# An antibody Fv against a Lactobacillus S24 family peptidase

The surface covered by this antibody Fv was a patch of strands and adjoining loops on an S24 family peptidase from Lactobacillus. Aromatic and aliphatic side chains lay there beside a polar, positively charged turn. All structures and shifts in binding described here were computed, and none was measured.

Target sequence: MTRKVTTIRFSGHEMEPEIMPGDTLYIEDNKHVKPGDIVITTTDDEPLVIGHYFKVNRKDVLFPSNPAYGPCILKNGEIERIIGKVIGLARSLRTEDKQHEPN

Starting Fv: VH: QVQLVQSGAEVKKPGASVKVSCKASGYTFGPYFINWVRQAPGQGLEWMGWIFPFNGGTNYAQKVQGRVTMTADTSTSTAYMDLRSLRSDDTAVYYCARLEYWDEDEPLSSEGVWGQGTTVTVSS VL: DIVMTQTPLSLSVTPGQPASISCKSSQSLLDSNGYNYLYWYLQKPGQPPQLLIYEASNRASGVPDRFSGSGSGTDFTLKISRVEAEDVGIYYCMQYLSLNITFGQGTKVEIK

A model of the two together, with the target as the first chain:
């Protein structure tokens, strides 16, 4: 099976500082996840959930990089419906010129 | 092989703070919760909260919410529990524990492990 | 929070006789993956708790086969087929269905 890579512009804060708002994420359509992979999925309750995947007490759990956000325990079968694995990101280092008084 | 070794006993006055350490060895520290559980003299086990060392995320039992801070240092494989504004009813033995059952390929970690306990005495 | 209720809270047993401890949870511990997230611990005097039974019915390593766990959902039982002197201590059931654990009140088992 040929694996497609798609992109999304990430706007959330739950993966800070590892993934910042405005980063473009490269997502591989690959449902074979390993411990530590960054996984993006939808669940019955949420349109977009992202985090590092770990199996904890036989449950599939996504852990955000930002500790202010709690882990998401996936229901049975939800891991099979993931969008994919984040395999890279791009981040602009440019800042817009601000029309401010110089200091 | 898998061990959690805690810091020594503490005697404190009401209003003080205590910080108990829990050093892990024999396993990969990051992707396993460290739970803190205490036991007052003659009483049962009381869960206080967990820390997930991988990202530093925490969750605290309602009874201690606002008075406890749990932290972890992955470079030293050490978890900490800091309990503030101590009261006499905080007198207890404090345990750290890794409680996950895990059976993927390896490990012996399926049994979990408890620290030896740290006695904290709060008396005026 | 999932409330765990043990009965009895104290048990005095003649050596060689069976013992049975009940644990009931306020909600089902049977997850959709088919596992019961119920654990039994023994705390001997002056020691931290030691795991006896994981996932309701599996004996931990080194635990004698006189210990057995049973039950599913909300009702669980720990049985000791023949109590020995070394089995004295406080027995706890624990749920780990959610990431926040809770314990039963404990059952003190004594000889005689």
């Amino acid at each position: 099976m040929t694996r497609k890579v798609t992109t999304i512009r990430f706007s959330g804060h739950e993966m800070e500082p590892e993934i910042m708002p405005g980063d473009t994420l490269y997502i591989e359509d690959n449902k074979h996840v390993k411990p530590g992979d960054i996984v993006i999925t939808t669940t019955d309750d949420e349109p977009l959930v992202i985090g590092h995947y770990f199996k904890v007490n036989r449950k599939d759990v996504l852990f955000p990089s930002n500790p202010a956000y709690g882990p998401c325990i996936l229901k049975n079968g939800e891991i099979e419906r993931i969008i994919g694995k984040v395999i890279g990101l791009a981040r602009s280092l440019r800042t817009e010129d601000k029309q401010h008084e110089p200091n | 092989q898998v061990q959690l070794v805690q810091s020594g006993a503490e005697v404190k006055k009401p209003g003080a703070s205590v910080k108990v350490s829990c050093k892990a060895s024999g396993y990969t520290f990051g992707p396993y919760f460290i739970n803190w559980v205490r036991q007052a003299p003659g009483q049962g086990l009381e869960w206080m909260g967990w820390i997930f060392p991988f990202n530093g995320g925490t969750n605290y039992a309602q009874k201690v919410q606002g008075r406890v801070t749990m932290t972890a240092d992955t470079s030293t494989s050490t978890a900490y529990m800091d309990l503030r504004s101590l009261r006499s009813d905080d007198t207890a033995v404090y345990y750290c524990a890794r409680l996950e059952y895990w059976d993927e390929d390896e490990p012996l970690s399926s049994e979990g492990v408890w620290g030896q306990g740290t006695t904290v005495t709060v008396s005026s | 929070d999932i409330v765990m209720t043990q009965t009895p809270l104290s048990l005095s047993v003649t050596p060689g006789q069976p013992a049975s401890i009940s644990c009931k949870s306020s909600q089902s511990l049977l997850d959709s993956n088919g596992y019961n997230y119920l654990y039994w611990y023994l705390q001997k005097p002056g020691q931290p708790p030691q795991l006896l039974i994981y996932e309701a019915s599996n004996r931990a390593s080194g635990v004698p086969d006189r210990f057995s766990g049973s039950g599913s959902g909300t009702d669980f039982t720990l049985k000791i087929s023949r109590v020995e002197a070394e089995d004295v201590g406080i027995y706890y059931c624990m749920q780990y269905l959610s990431l926040n654990i809770t314990f039963g009140q404990g059952t003190k088992v004594e000889i005689k």

Residues are numbered sequentially along each chain, not by an antibody scheme. The target's strands presented H52, F54, V56, K59, V61 and F63, while its loops supplied N57, R58, P64, S65, P67, P71, I73 and N76. At the start, VH covered the region around target F54 and F63, and VL faced the turn from N57 to K59. Each candidate was made from, and compared with, the best design so far, called the working design.

1. Basically, Y to L at VL position 37 with L to W at VL position 97 pushed predicted binding far downward. VL Y37 had rested against target N57 and K59 and hydrogen-bonded to the N57 backbone, while VL L97 only grazed K59. The candidate could not be placed reliably on the target, so either a lost tyrosine or an overlarge tryptophan may have been responsible.

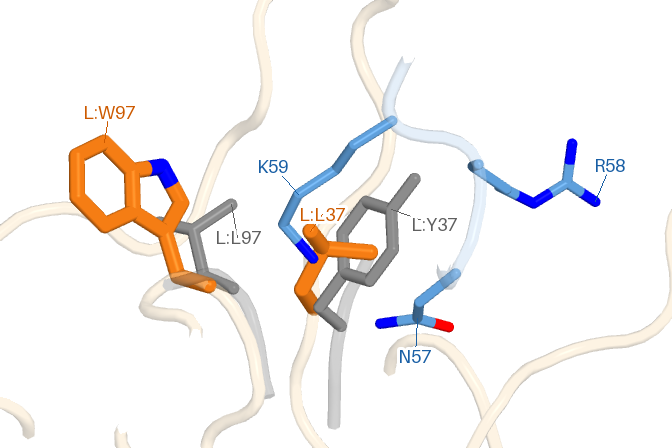
Y to L at VL 37 and L to W at VL 97, with old side chains gray, new ones orange, and target N57, R58 and K59 blue. Here and below, any dashes link polar atoms that lie close in one sampled model; the text goes by what most predictions agree on, which may be fewer bonds.

2. Given F to W at VH position 54 and S to A at VL position 32, the binder was expected to bind worse. The phenylalanine had touched target H52 and F54, but tryptophan kept only H52, suggesting that the larger ring fitted less well. VL A32 settled against target N76. Elsewhere, the VL Y96 backbone gained a hydrogen bond to target K59, and VL Y37 lost its bond to N57.

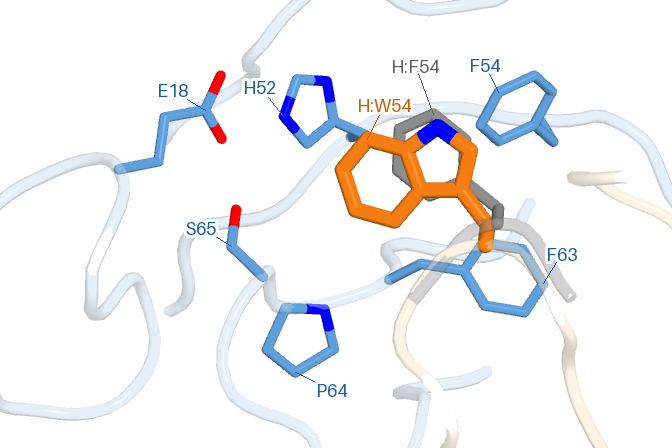
F to W at VH 54, near target H52, F54 and F63.

3. Predicted binding by the candidate with S to N at VL position 32 and E to P at VL position 55 trailed far behind that of the working design. VL S32 had scarcely reached target N76, whereas VL E55 had formed a salt bridge with target R58. No dependable complex emerged, but proline cannot replace that charge and may also have distorted the loop.

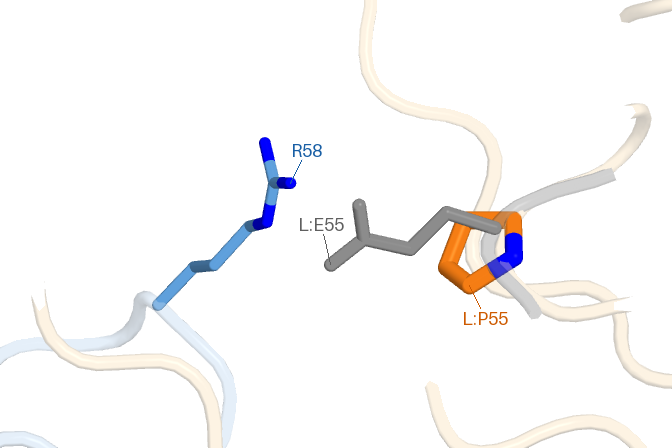
E to P at VL 55, beside target R58.

4. The candidate with Y to R at VL position 35 and L to Y at VL position 99 was set against the working design, and its modelled binding was judged far worse. VL Y35 had lain against target R58 and hydrogen-bonded to it, and VL L99 had touched target I73. The new arrangement was uncertain, leaving repulsion between arginines and crowding by tyrosine as possibilities.

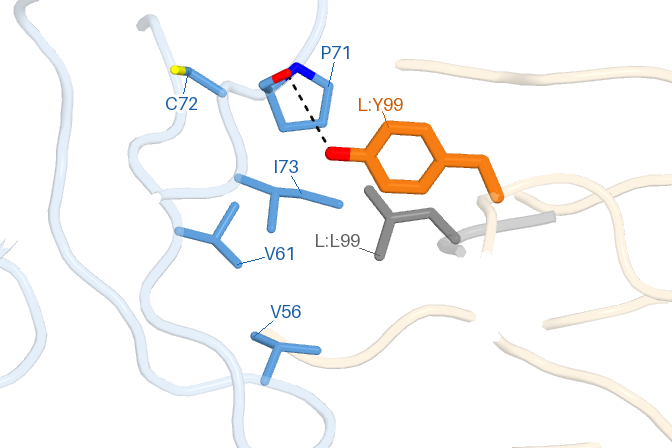
L to Y at VL 99, among target V56, V61, P71 and I73.

5. For N to R at VH position 55 with S to N at VL position 32, computed binding deteriorated sharply relative to the working design. VH N55 had donated a hydrogen bond to the backbone of target P64, at a spacing that a long arginine might not match. No trustworthy pose was available to check this, and the VL change, shared with candidate 3, could also have contributed.

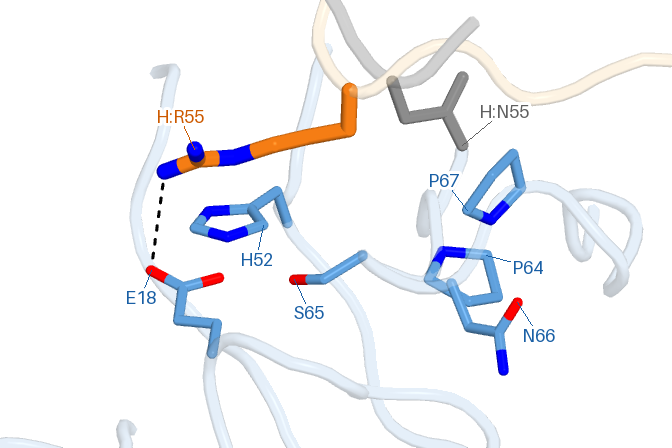
N to R at VH 55, near target P64, S65 and P67.

6. Predicted binding after W to F at VH position 102 and D to S at VH position 103 was better than that of the working design. Neither original residue had held a steady contact. VH F102 now brushed target N57 and R58, while VH S103 still made no lasting contact. The smaller ring may have approached the turn more easily, though such light contact explained little. Both changes were carried forward.

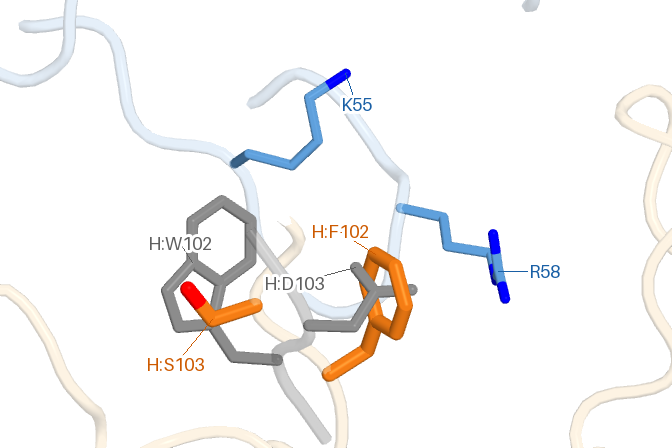
W to F at VH 102 and D to S at VH 103, with target K55 and R58.

7. In essence, G to H at VH position 112 with N to D at VL position 33 drove predicted binding steeply downward. VL D33 turned a marginal contact with target K59 into a salt bridge, and VH E100 reached target V56, but VL Y37 lost its bond to the target N57 backbone. VH 112 had no steady target contact in either form, so any harm from replacing glycine was probably indirect, through loop shape.

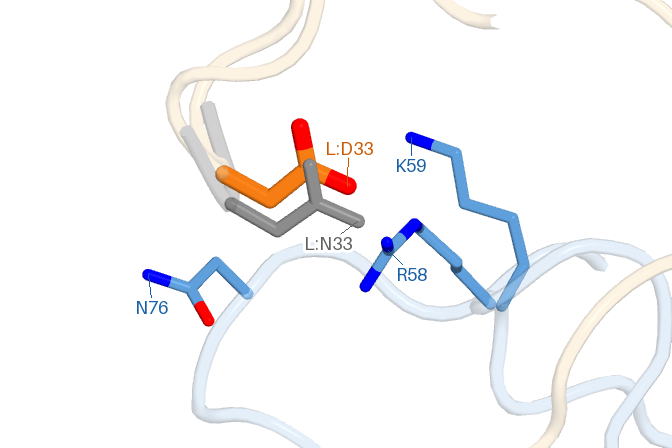
N to D at VL 33, with target R58, K59 and N76.

8. With F to Y at VH position 33 and Y to F at VL position 35, the binder was expected to bind far worse. One change added a hydroxyl where VH F33 had met the nonpolar target residues V56 and F63. The other removed the hydroxyl from VL Y35, a hydrogen-bond partner of target R58. Either could have been costly, and there was no reliable pose to distinguish them.

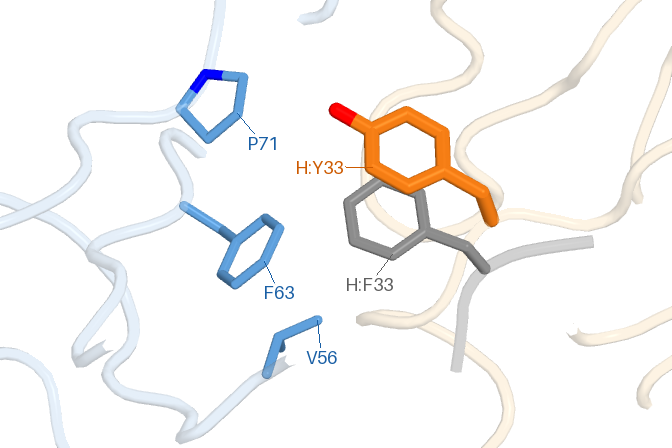
F to Y at VH 33, near target V56, F63 and P71.

9. Modelled binding by the candidate with F to L at VH position 33 and E to Y at VH position 111 surpassed that of the working design. VH L33 kept target V56 but released F63, and VH 111 made no steady contact before or after. VL L99 gained contact with target V56, and a hydrogen bond from the VL Y96 backbone to target N57 appeared as that from VL Y37 disappeared. The smaller leucine may have let the interface resettle, although its effect was not isolated. Both changes were kept.

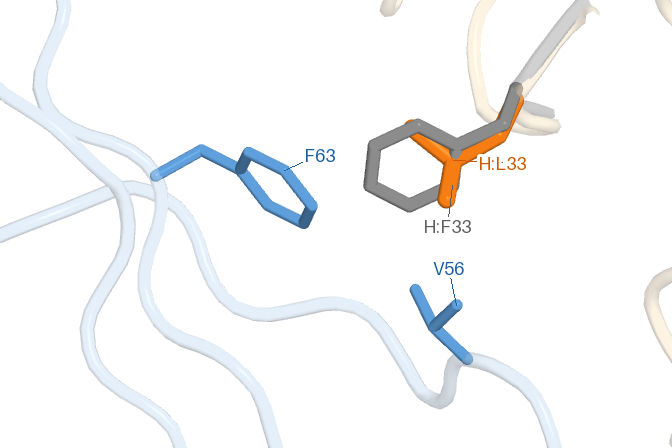
F to L at VH 33, beside target V56 and F63.

10. The candidate with F to I at VH position 52 and L to E at VL position 97 was compared with the working design, and its predicted binding was judged far worse. Isoleucine still touched target F54 and F63, and glutamate added a salt bridge to target K59 while retaining the backbone bond. VH W50 reached target F63, but VH F102 left R58. These contacts hardly explained so large a loss; the flat face of VH F52 may have mattered.

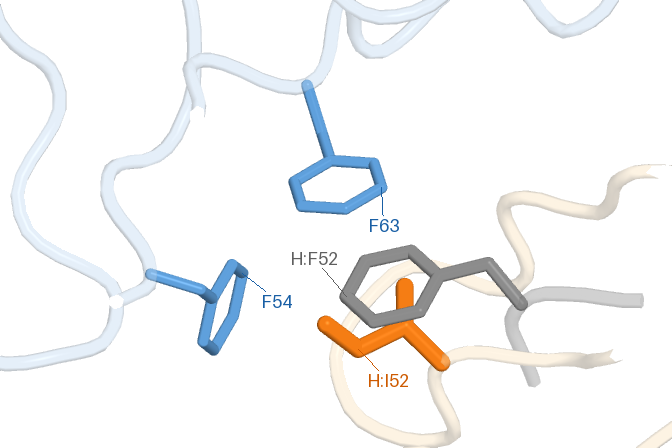
F to I at VH 52, beside target F54 and F63.

11. For S to Q at VL position 32 with Y to S at VL position 37, computed binding deteriorated greatly. Glutamine lay against target K75 and N76 and formed hydrogen bonds with N76. Serine, however, held none of the tyrosine's contacts with target N57, R58 and K59. Gains at the rim apparently could not repay the uncovering of the turn.

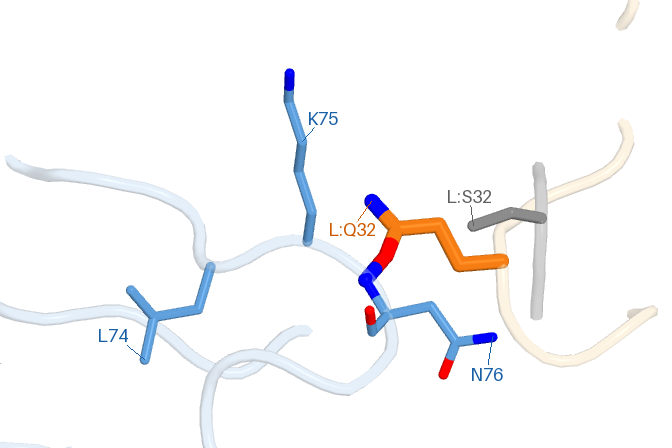
S to Q at VL 32, with target L74, K75 and N76.

12. Expected binding after G to W at VH position 56 and E to R at VL position 55 was far worse than that of the working design. Tryptophan, like glycine, only skimmed target P67. Arginine put a positive charge beside target R58 in place of a salt bridge, and VH F102 also lost contact with R58. Repulsion was the likeliest cause, despite a new hydrogen bond from VL S32 to the target N76 backbone.

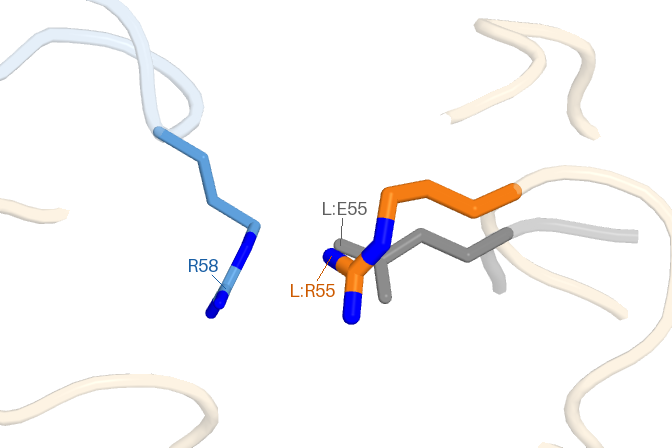
E to R at VL 55, beside target R58.

13. Taken together, F to N at VH position 52 and G to D at VH position 57 sent predicted binding far downward. Asparagine hardly reached target F54 and F63, which the ring had covered. VH D57 and W50 picked up contact with F63, but hydrogen bonds from VH N55 to target P64 and from VL L97 to target K59 vanished. The ring may have helped to seat the wider interface.

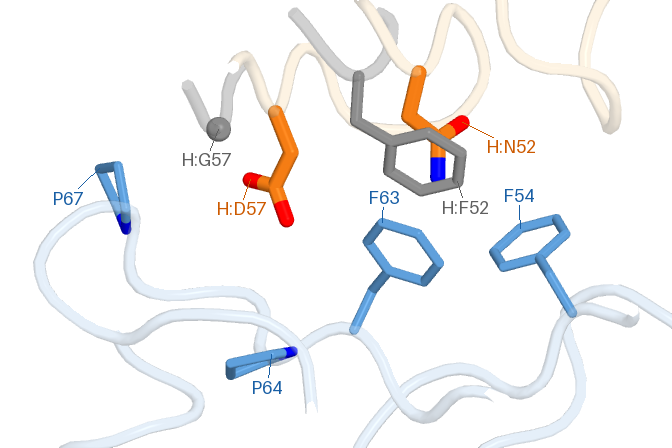
F to N at VH 52 and G to D at VH 57, with target F54, F63, P64 and P67.

14. Given F to Y at VH position 54 and F back to W at VH position 102, the binder was predicted to bind worse. Tyrosine preserved the packing against target H52 and F54 and added a hydrogen bond to H52. VH F102 had by now been resting on target K55 and R58, and tryptophan held neither. That loss plausibly contributed, in keeping with candidate 6.

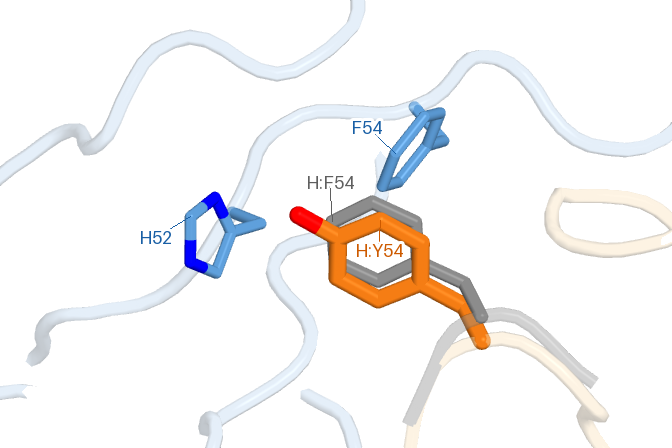
F to Y at VH 54, beside target H52 and F54.

15. Computed binding by the candidate with P to L at VH position 31 and Y to H at VH position 101 fell short of that of the working design. Leucine still met target F54, and the backbone at VH 101 still bonded to target N57. VH L33 gained target F63, while VL L99 lost target I73. This exchange offered no clear explanation.

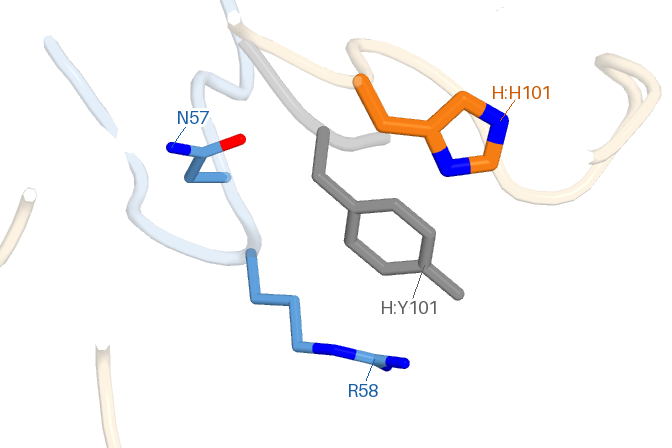
Y to H at VH 101, near target N57 and R58.

16. The candidate with F to Y at VH position 54 and D to Y at VL position 31 was weighed against the working design, and its modelled binding was judged worse. VH Y54 again bonded to target H52. VL Y31 traded a salt bridge with target K59 for packing against K59 and I73 and a bond to the L74 backbone, while hydrogen bonds around target N57 rearranged. The lost charge pair may have mattered, though VH Y54 was also suspect.

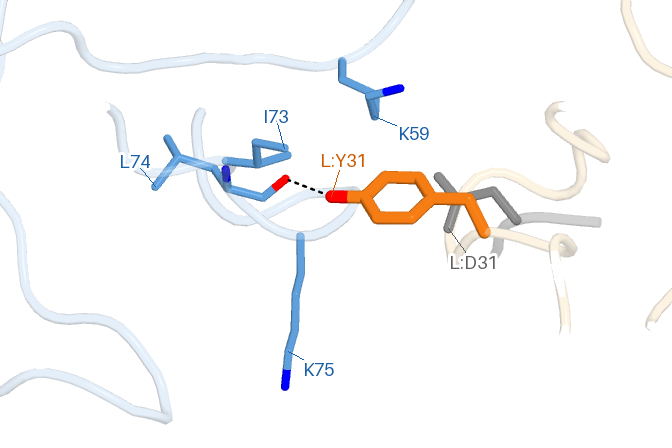
D to Y at VL 31, with target K59, I73 and L74.

17. For F to H at VH position 52 with Y to V at VL position 37, predicted binding deteriorated severely. Histidine kept contact with target F54 and F63, though with a more polar ring. Valine only grazed target K59, and neighbouring contacts were lost: the backbone bonds of VL Y96 and L97 to target N57 and K59, and the packing of VL L99 against V56. New packing elsewhere apparently did not compensate.

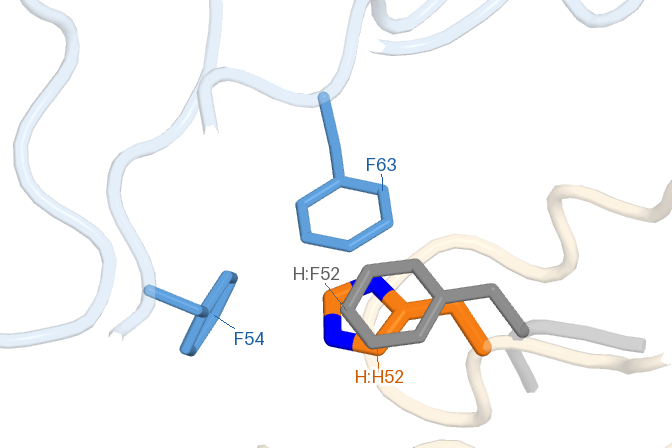
F to H at VH 52, beside target F54 and F63.

18. Predicted binding after P to D at VH position 107 and N to D at VL position 33 was better than that of the working design. VH 107 had no steady contact either way, VL D33 only brushed target R58 and N76, and VL Y37 and Y96 lost packing and a hydrogen bond, respectively, with target N57. The contacts did not explain the gain, though longer-range attraction to the basic turn might have. VL D33 had also been in candidate 7, which suggested that VH H112 or the earlier background caused that loss. Both changes were kept.

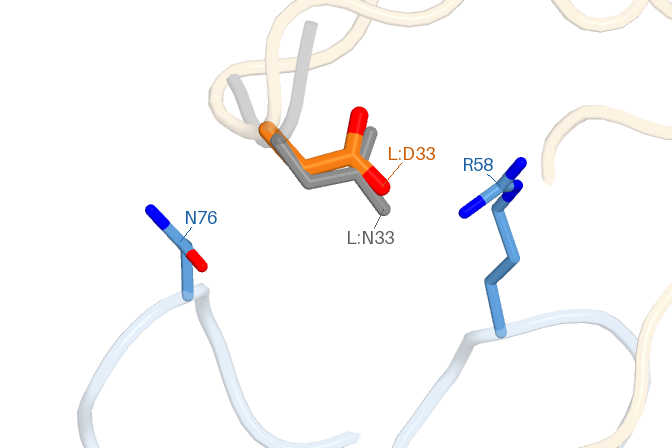
N to D at VL 33, with target R58 and N76.

Candidate 18 was the best design overall, with predicted binding far better than at the start and a confidently modelled interface. It carried L33, F102, S103, D107 and Y111 in VH, and D33 in VL.

Final Fv: VH: QVQLVQSGAEVKKPGASVKVSCKASGYTFGPYLINWVRQAPGQGLEWMGWIFPFNGGTNYAQKVQGRVTMTADTSTSTAYMDLRSLRSDDTAVYYCARLEYFSEDEDLSSYGVWGQGTTVTVSS VL: DIVMTQTPLSLSVTPGQPASISCKSSQSLLDSDGYNYLYWYLQKPGQPPQLLIYEASNRASGVPDRFSGSGSGTDFTLKISRVEAEDVGIYYCMQYLSLNITFGQGTKVEIK

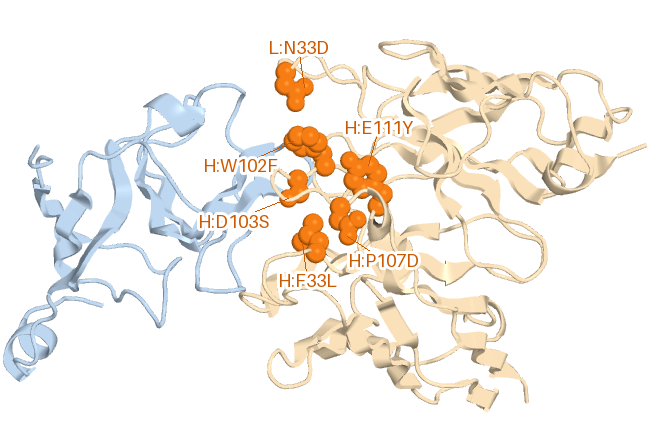
The final complex, with the target pale blue, the binder pale orange, and side chains that differ from the start as orange spheres.

Because changes came in pairs, the preferences at single positions remained inferences. Over the target's strands, the predictions favored nonpolar side chains of matched size: phenylalanine at VH 52 against F54 and F63, phenylalanine at VH 54 against H52 and F54, leucine at VH 33 against V56, and leucine at VL 99 against V56, V61, P71 and I73. VH P31 and W50 extended this cover, and the short amide of VH N55 bonded to the target P64 backbone.

At the basic turn, the predictions favored acids and aromatic rings. VL E55 paired with target R58 and VL D31 with target K59, while VL Y35, VL Y37 and VH F102 lay against R58. Target N57 formed hydrogen bonds with VH E100, the VH Y101 backbone and VL Y39.

The predictions disfavored candidates that shrank VL Y37, replaced VH F52 or VL Y35, enlarged VH F54 or F102, removed the acid at VL 31 or 55, or brought positive charge near target R58. An added hydrogen bond or salt bridge was no assurance of improvement. They favored keeping the central rings and charge pairs, with somewhat smaller hydrophobic side chains at VH 33 and 102 and aspartates outside the close contacts, at VH 107 and VL 33.